# Fitting a minibinder to an acidic site on a DUF732 protein

A surface rich in carboxylates is costly to pull away from water, while exposed backbone offers few side chains to grip. The target, a DUF732 domain-containing protein from Actinomycetes, presents both: acidic helices beside a loop containing glycines and tyrosines.

Target sequence: MRRHATTVAVLLAAGLALAGCSNSSDTADAKPSPSKTVDKKETFLTAARAAGFKSWIEKPPSDDELADFPSEWCTALNEGHSVDWLFNEGGLYPYGTDWGTKKPEAYQLLVMGVKVYCPKHEGQVKEELRATGEY

Starting binder, 78 residues: QFEENLTPKERRLAQRLMFVIERRYGDRISREIVRRFLRENPERFKYYFRRYEKAIKKGYVSEFEKILEEVVEEILAQ

Predicted structure:
Amino acid sequence: MRRHATTVAVLLAAGLALAGCSNSSDTADAKPSPSKTVDKKETFLTAARAAGFKSWIEKPPSDDELADFPSEWCTALNEGHSVDWLFNEGGLYPYGTDWGTKKPEAYQLLVMGVKVYCPKHEGQVKEELRATGEY
Amino acid sequence: QFEENLTPKERRLAQRLMFVIERRYGDRISREIVRRFLRENPERFKYYFRRYEKAIKKGYVSEFEKILEEVVEEILAQ
């Protein structure tokens, strides 16, 4: 089998940048490690439990009580809703029957969920939270 | 209590409906009215819950708002 070193010039018709940036960027838009399943739920729950929220010391939420919040937040953010809407009009503030969060804790939890489930919104969410003066 | 007989996921939907309806319609529909409606109409609530759960899994972005409007309409028709 023979490969000619100069065949690279023939491939320019594909419109590939020399570094392949634009086409490689499209491929890189996929998750960095597609060969391994990333469990977003377990990643989020692990980060949430590691945060050490004082509100959860006596009455922590169960995994099932937390698990759907990131998907619900991301669905609303994809629709164009603000963080303020999520936590007020949208009814997606993180609390349950026997547990809750203070606002700084809820903000951290939101960022954890967005980072894992819909990272494209992380910048906007952080900017909105910094504007409140409470992040 | 009504909430005690719900799974954690069902409880979250019920709590969200009570919160949002009271916030938007609180002059006419209290949280207690929503709770009573859901308690007295368990087949309706299960129907809404199945739709909600399916929509969240698929990322369908407007299903909660449709469910909310239907619940409000049913309450106001009483």

All structures and outcomes here are computed predictions, with no experiment behind them. Each mutant is built from the baseline, the best design so far. Mutated residues always belong to the binder.

## Mutant 1

Phenylalanine replaces Arg16, and glycine replaces Ser62. Arg16, in helix 1, hydrogen-bonds to the backbone of target Gly90 and rests against Gly91 and Leu92; loop residue Ser62 grazes target Glu79.

Together, the mutations are a predicted setback for binding. No reliable pose emerges. Phenylalanine cannot supply arginine's hydrogen bond, but either mutation could be responsible.

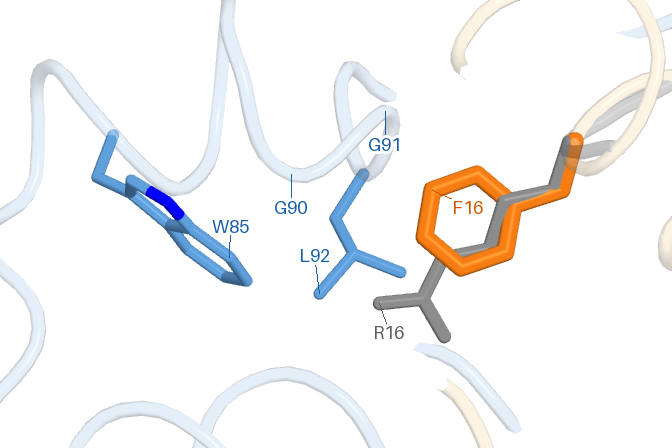
Phenylalanine in place of Arg16, overlaid on the baseline pose near target Gly90, Gly91 and Leu92, with the old side chain gray, the new orange and the target blue. These views use one predicted model apiece and draw its polar contacts as dashes; only those that persist from model to model count as bonds in the text.

## Mutant 2

Isoleucine replaces Arg12, and aspartate replaces binder Glu65. Arg12, in helix 1, lies against the target's Glu65 and Phe69 and forms a salt bridge with Glu72. Binder Glu65, in helix 4, brushes target Trp85.

Relative to the baseline, the modelled interaction is weaker, and its geometry is uncertain. Removing a cation from acidic surroundings may hurt, though the two effects cannot be separated.

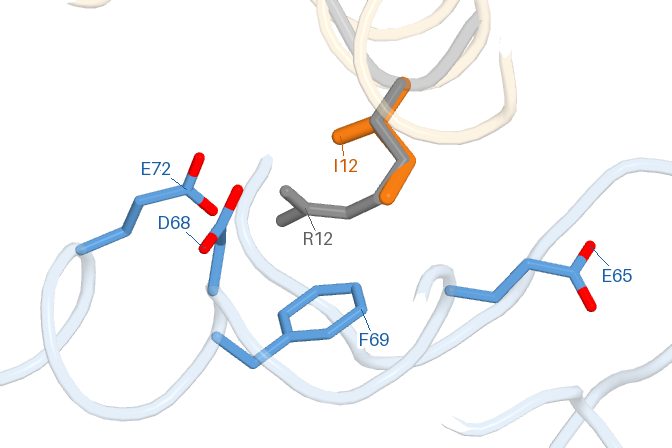
Isoleucine in place of Arg12, overlaid on the baseline pose near target Glu65, Phe69 and Glu72.

## Mutant 3

This mutant has tryptophan in place of Phe19, a helix 1 residue nestled against target Asn88 and Gly91.

Binding is expected to increase greatly, making this the new baseline. Trp19 hydrogen-bonds to the Asn88 backbone and covers Gly91, Tyr93 and Tyr95. Elsewhere, binder Arg31 gains a hydrogen bond to Tyr95, while binder Val61 leaves target Thr75. Indole probably suits this loop because it combines a flat face with a hydrogen-bond donor.

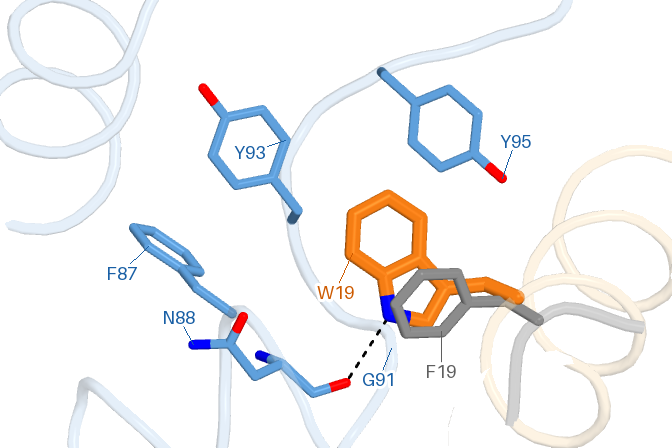
Tryptophan in place of Phe19, with target Asn88, Gly91, Tyr93 and Tyr95.

## Mutant 4

Phenylalanine again replaces Arg16, now with tyrosine in place of Arg23. Arg16 holds the target's Gly90 backbone; Arg23, further along helix 1, lies against Asn88 and forms a salt bridge with Glu89.

As a result, predicted affinity decreases sharply, with no dependable pose. Losing two cationic donors is a plausible cause, although their shares are unknown.

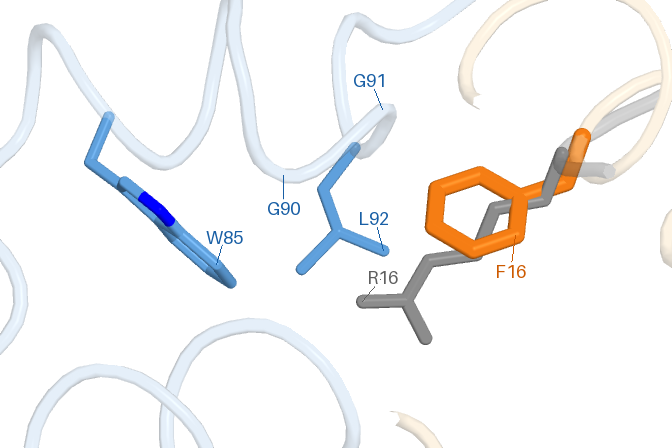
Phenylalanine in place of Arg16, overlaid on the baseline pose near target Gly90, Gly91 and Leu92.

## Mutant 5

Alanine replaces Gln15, and glutamate replaces Arg24, both in helix 1. Gln15 touches target Gly96 and hydrogen-bonds to Tyr95 and Thr97. Arg24 engages both the backbone and carboxylate of target Glu89.

Adding these mutations should make binding weaker. The binder shifts pose: Ala15 sits against Tyr95, Gly96 and Thr97, while Glu24 finds no lasting partner. Repulsion from Glu89 may contribute, but neither mutation is tested alone.

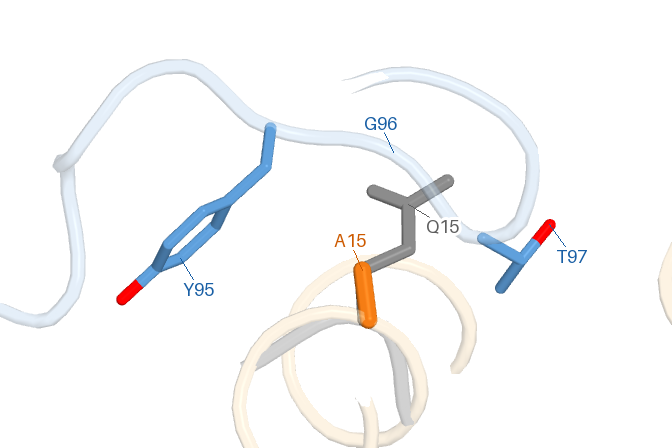
Alanine in place of Gln15, with the old binder overlaid on the new pose near target Tyr95, Gly96 and Thr97.

## Mutant 6

Tyrosine replaces Arg31, whose side chain reaches from helix 2 to hydrogen-bond with target Tyr95. Histidine replaces Ser62, which skims target Glu79.

The pair is a computed setback. His62 leans on Glu79 and makes a backbone hydrogen bond with it, but Tyr31 has no stable contact, and binder Arg24 loses its Glu89 salt bridge. The losses may outweigh the gain.

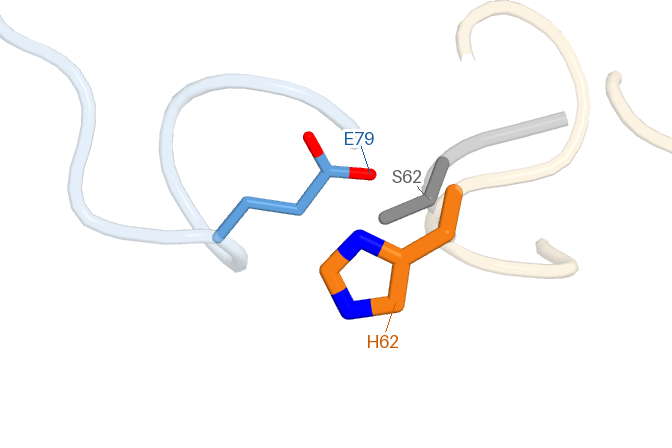
Histidine in place of Ser62, with target Glu79.

## Mutant 7

Here glycine stands in place of Lys57, a loop residue with no persistent target contact.

The predicted interaction becomes stronger, and the mutation joins Trp19 in the baseline. Gly57 only grazes target Ser71, too little to explain the gain. Glycine may let the loop settle more comfortably.

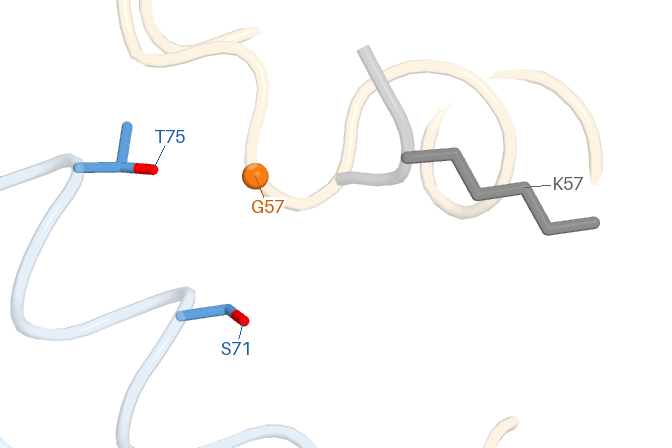
Glycine in place of Lys57, with the old binder overlaid on the new pose near target Ser71 and Thr75.

## Mutant 8

This mutant carries lysine in place of binder Glu65, which lightly touches target Trp85.

Binding is expected to fall far below the baseline. Lys65 makes no regular contact. Binder Arg16 gains a salt bridge with target Glu72, but Trp19 and Arg24 lose their hydrogen bonds to the Asn88 and Glu89 backbones. The charge reversal may disturb how the binder's helices sit.

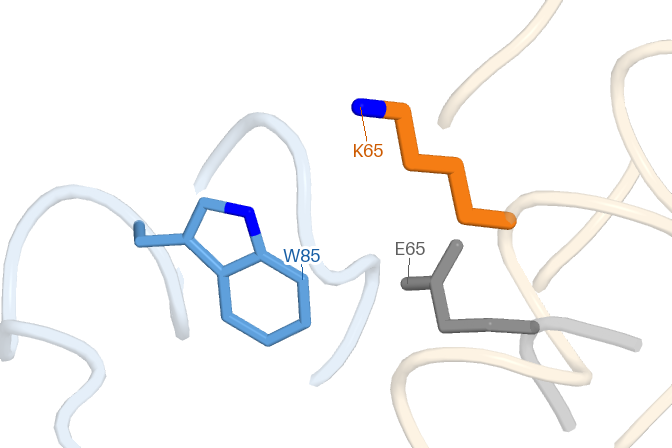
Lysine in place of binder Glu65, with target Trp85.

## Mutant 9

Arginine is introduced in place of Trp19, which bonds to the target's Asn88 backbone and covers Gly91, Tyr93 and Tyr95.

Modelled affinity decreases. Arg19 hydrogen-bonds to Tyr93 and Tyr95 and lies against the latter, while binder Ile56 meets target Glu72. However, Asn88 is released, and both positions 19 and 16 leave Gly91. New hydrogen bonds apparently cannot make up for the ring's fit.

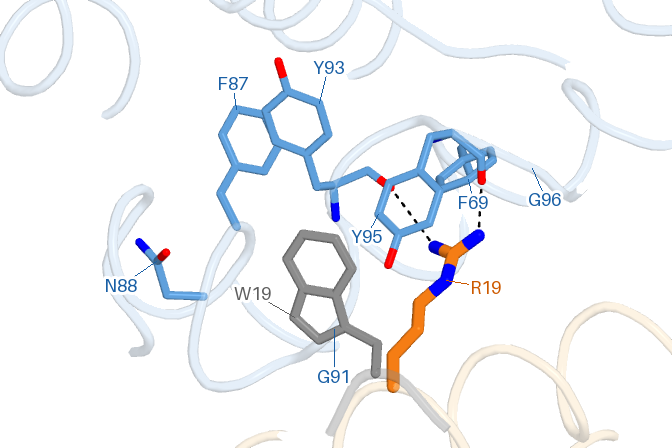
Arginine in place of Trp19, with target Asn88, Gly91, Tyr93 and Tyr95.

## Mutant 10

Lysine replaces Arg12, the partner of target Phe69 and Glu72. Glutamate replaces Lys54, a helix 3 residue with no sustained target contact.

These mutations should make binding much weaker, according to the prediction. Yet Lys12 keeps both contacts, Glu54 stays clear, and binder Val61 gains contact with target Glu79. The contacts leave the loss unexplained; either arginine's broader guanidinium group or the charge at 54 could matter.

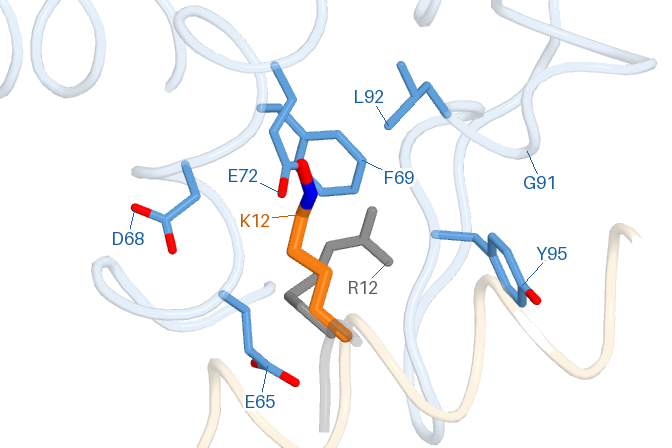
Lysine in place of Arg12, with target Phe69 and Glu72.

## Mutant 11

Now tyrosine stands in place of Trp19, the ring spanning the target loop from Asn88 to Tyr95.

The mutation is predicted to be roughly neutral, so tryptophan stays. Tyr19 preserves the Asn88 hydrogen bond and Gly91 contact without covering the target's tyrosines. Binder Ile56 meets target Glu72, while Gln15 leaves Gly96. An aromatic ring bearing a donor seems to matter more than size.

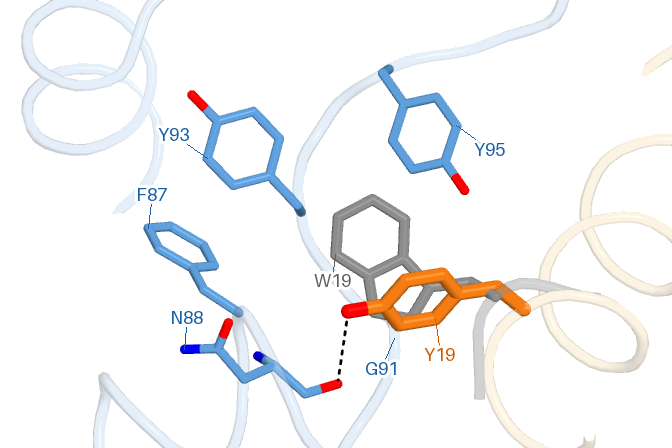
Tyrosine in place of Trp19, with target Asn88, Gly91, Tyr93 and Tyr95.

## Mutant 12

This mutant has aspartate in place of Arg23, which rests on target Asn88 and pairs with Glu89.

The computed interaction is far weaker, and no trustworthy pose remains. A short acid cannot reproduce the salt bridge and probably repels Glu89.

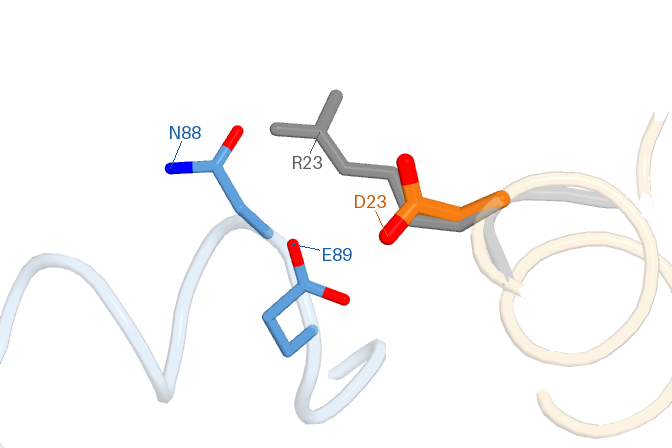
Aspartate in place of Arg23, overlaid on the baseline pose near target Asn88 and Glu89.

## Mutant 13

Leucine is introduced in place of Arg12, which contacts target Phe69 and Glu72.

Binding is expected to drop steeply, and the binder cannot be placed with confidence. Leucine might suit Phe69, but offers nothing to the surrounding carboxylates and backbone oxygens.

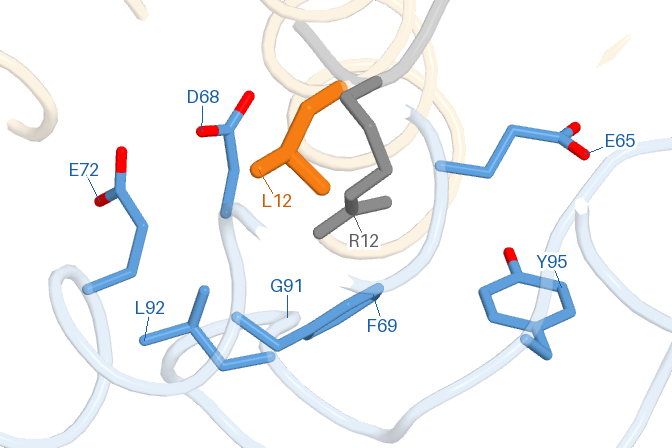
Leucine in place of Arg12, with target Asp68, Phe69 and Glu72.

## Mutant 14

Glutamate stands in place of Arg12, again beside target Phe69 and Glu72.

Predicted affinity falls heavily, leaving the pose unresolved. Repulsion from the acidic helix is likely, but neutral leucine also fares poorly, suggesting that arginine itself contributes.

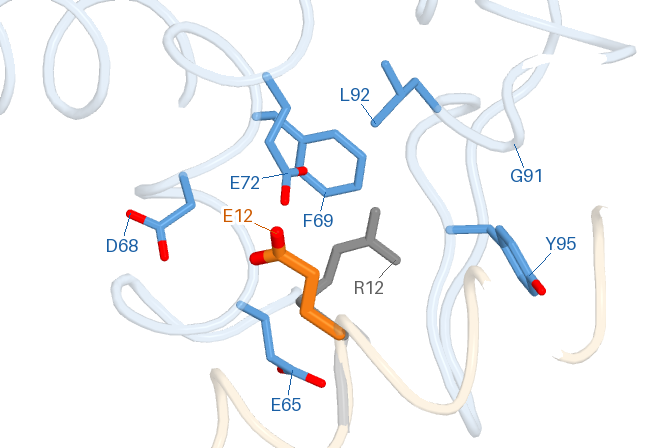
Glutamate in place of Arg12, overlaid on the baseline pose near target Glu65, Asp68 and Glu72.

## Mutant 15

This mutant carries arginine in place of binder Glu65, at the edge of target Trp85.

Modelled binding becomes much weaker, with no credible pose. So slight a contact hardly explains this. As with lysine, an indirect effect on the binder's structure is possible.

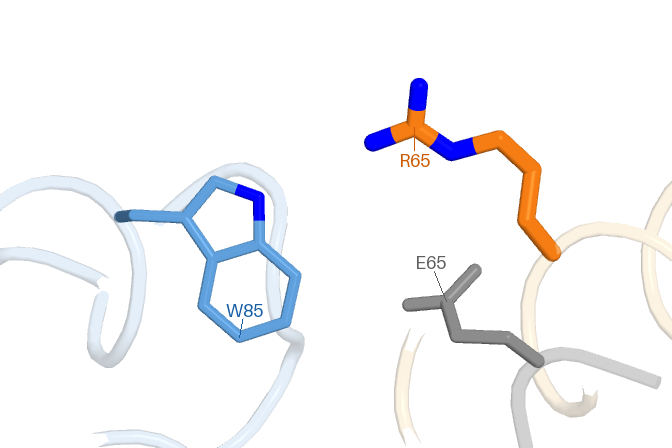
Arginine in place of binder Glu65, with target Trp85.

## Mutant 16

Leucine replaces Gln15, which touches target Gly96 and hydrogen-bonds to Thr97. Isoleucine replaces Lys58, a loop residue lacking stable target contacts.

The pair is a predicted improvement, and both are kept. Leu15 lies against Gly96 and Thr97, while Ile58 stays clear. Binder Arg11 reaches Thr97, and Arg12 hydrogen-bonds to the Tyr95 backbone, ceding its Glu72 salt bridge to Arg16. Nonpolar packing and these rearranged arginines may help, but neither mutation can be credited alone.

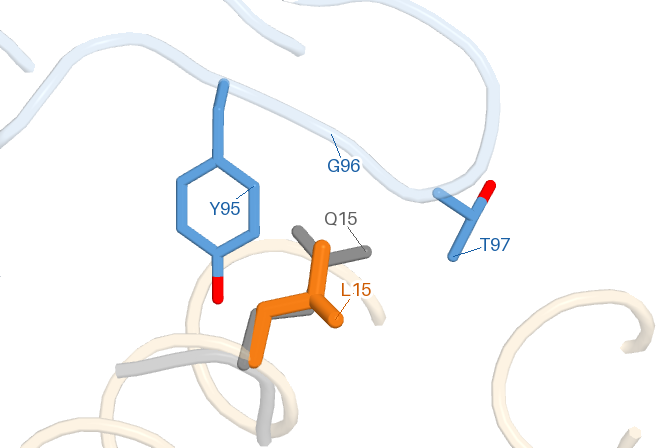
Leucine in place of Gln15, with target Tyr95, Gly96 and Thr97.

## The resulting design

Mutant 16 is the best overall, carrying Leu15, Trp19, Gly57 and Ile58. It has a confidently modelled interface and is predicted to bind far better than the starting binder.

Final sequence: QFEENLTPKERRLALRLMWVIERRYGDRISREIVRRFLRENPERFKYYFRRYEKAIGIGYVSEFEKILEEVVEEILAQ

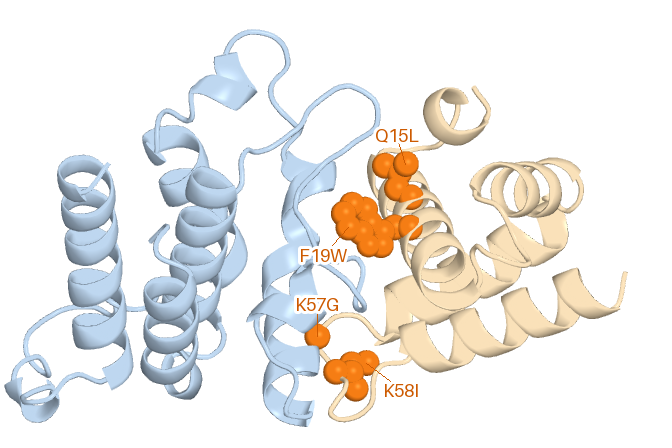
The final complex, with the target pale blue, the binder pale orange and side chains that differ from the start as orange spheres.

## What this target wants

The predictions favor a first helix that meets the target's acids and exposed backbone with long cationic side chains. Binder Lys9 pairs with Asp68, Arg11 with target Glu65, Arg16 with Glu72, and Arg23 and Arg24 with Glu89. Arg12, against Phe69 and the Tyr95 backbone, has no successful substitute among those tried. Support for Arg16 and Arg24 comes only from paired mutations.

Position 19 favors tryptophan or tyrosine, covering target Gly91 while bonding to the Asn88 backbone. Glycine is preferred to lysine at 57, and Leu15 and Ile58 are favored as a pair.

The predictions argue against acids at binder positions 12 and 23, leucine at 12, and arginine at 19. They also disfavor lysine or arginine at binder position 65: even against this acidic target, positive charge is favored only in particular places.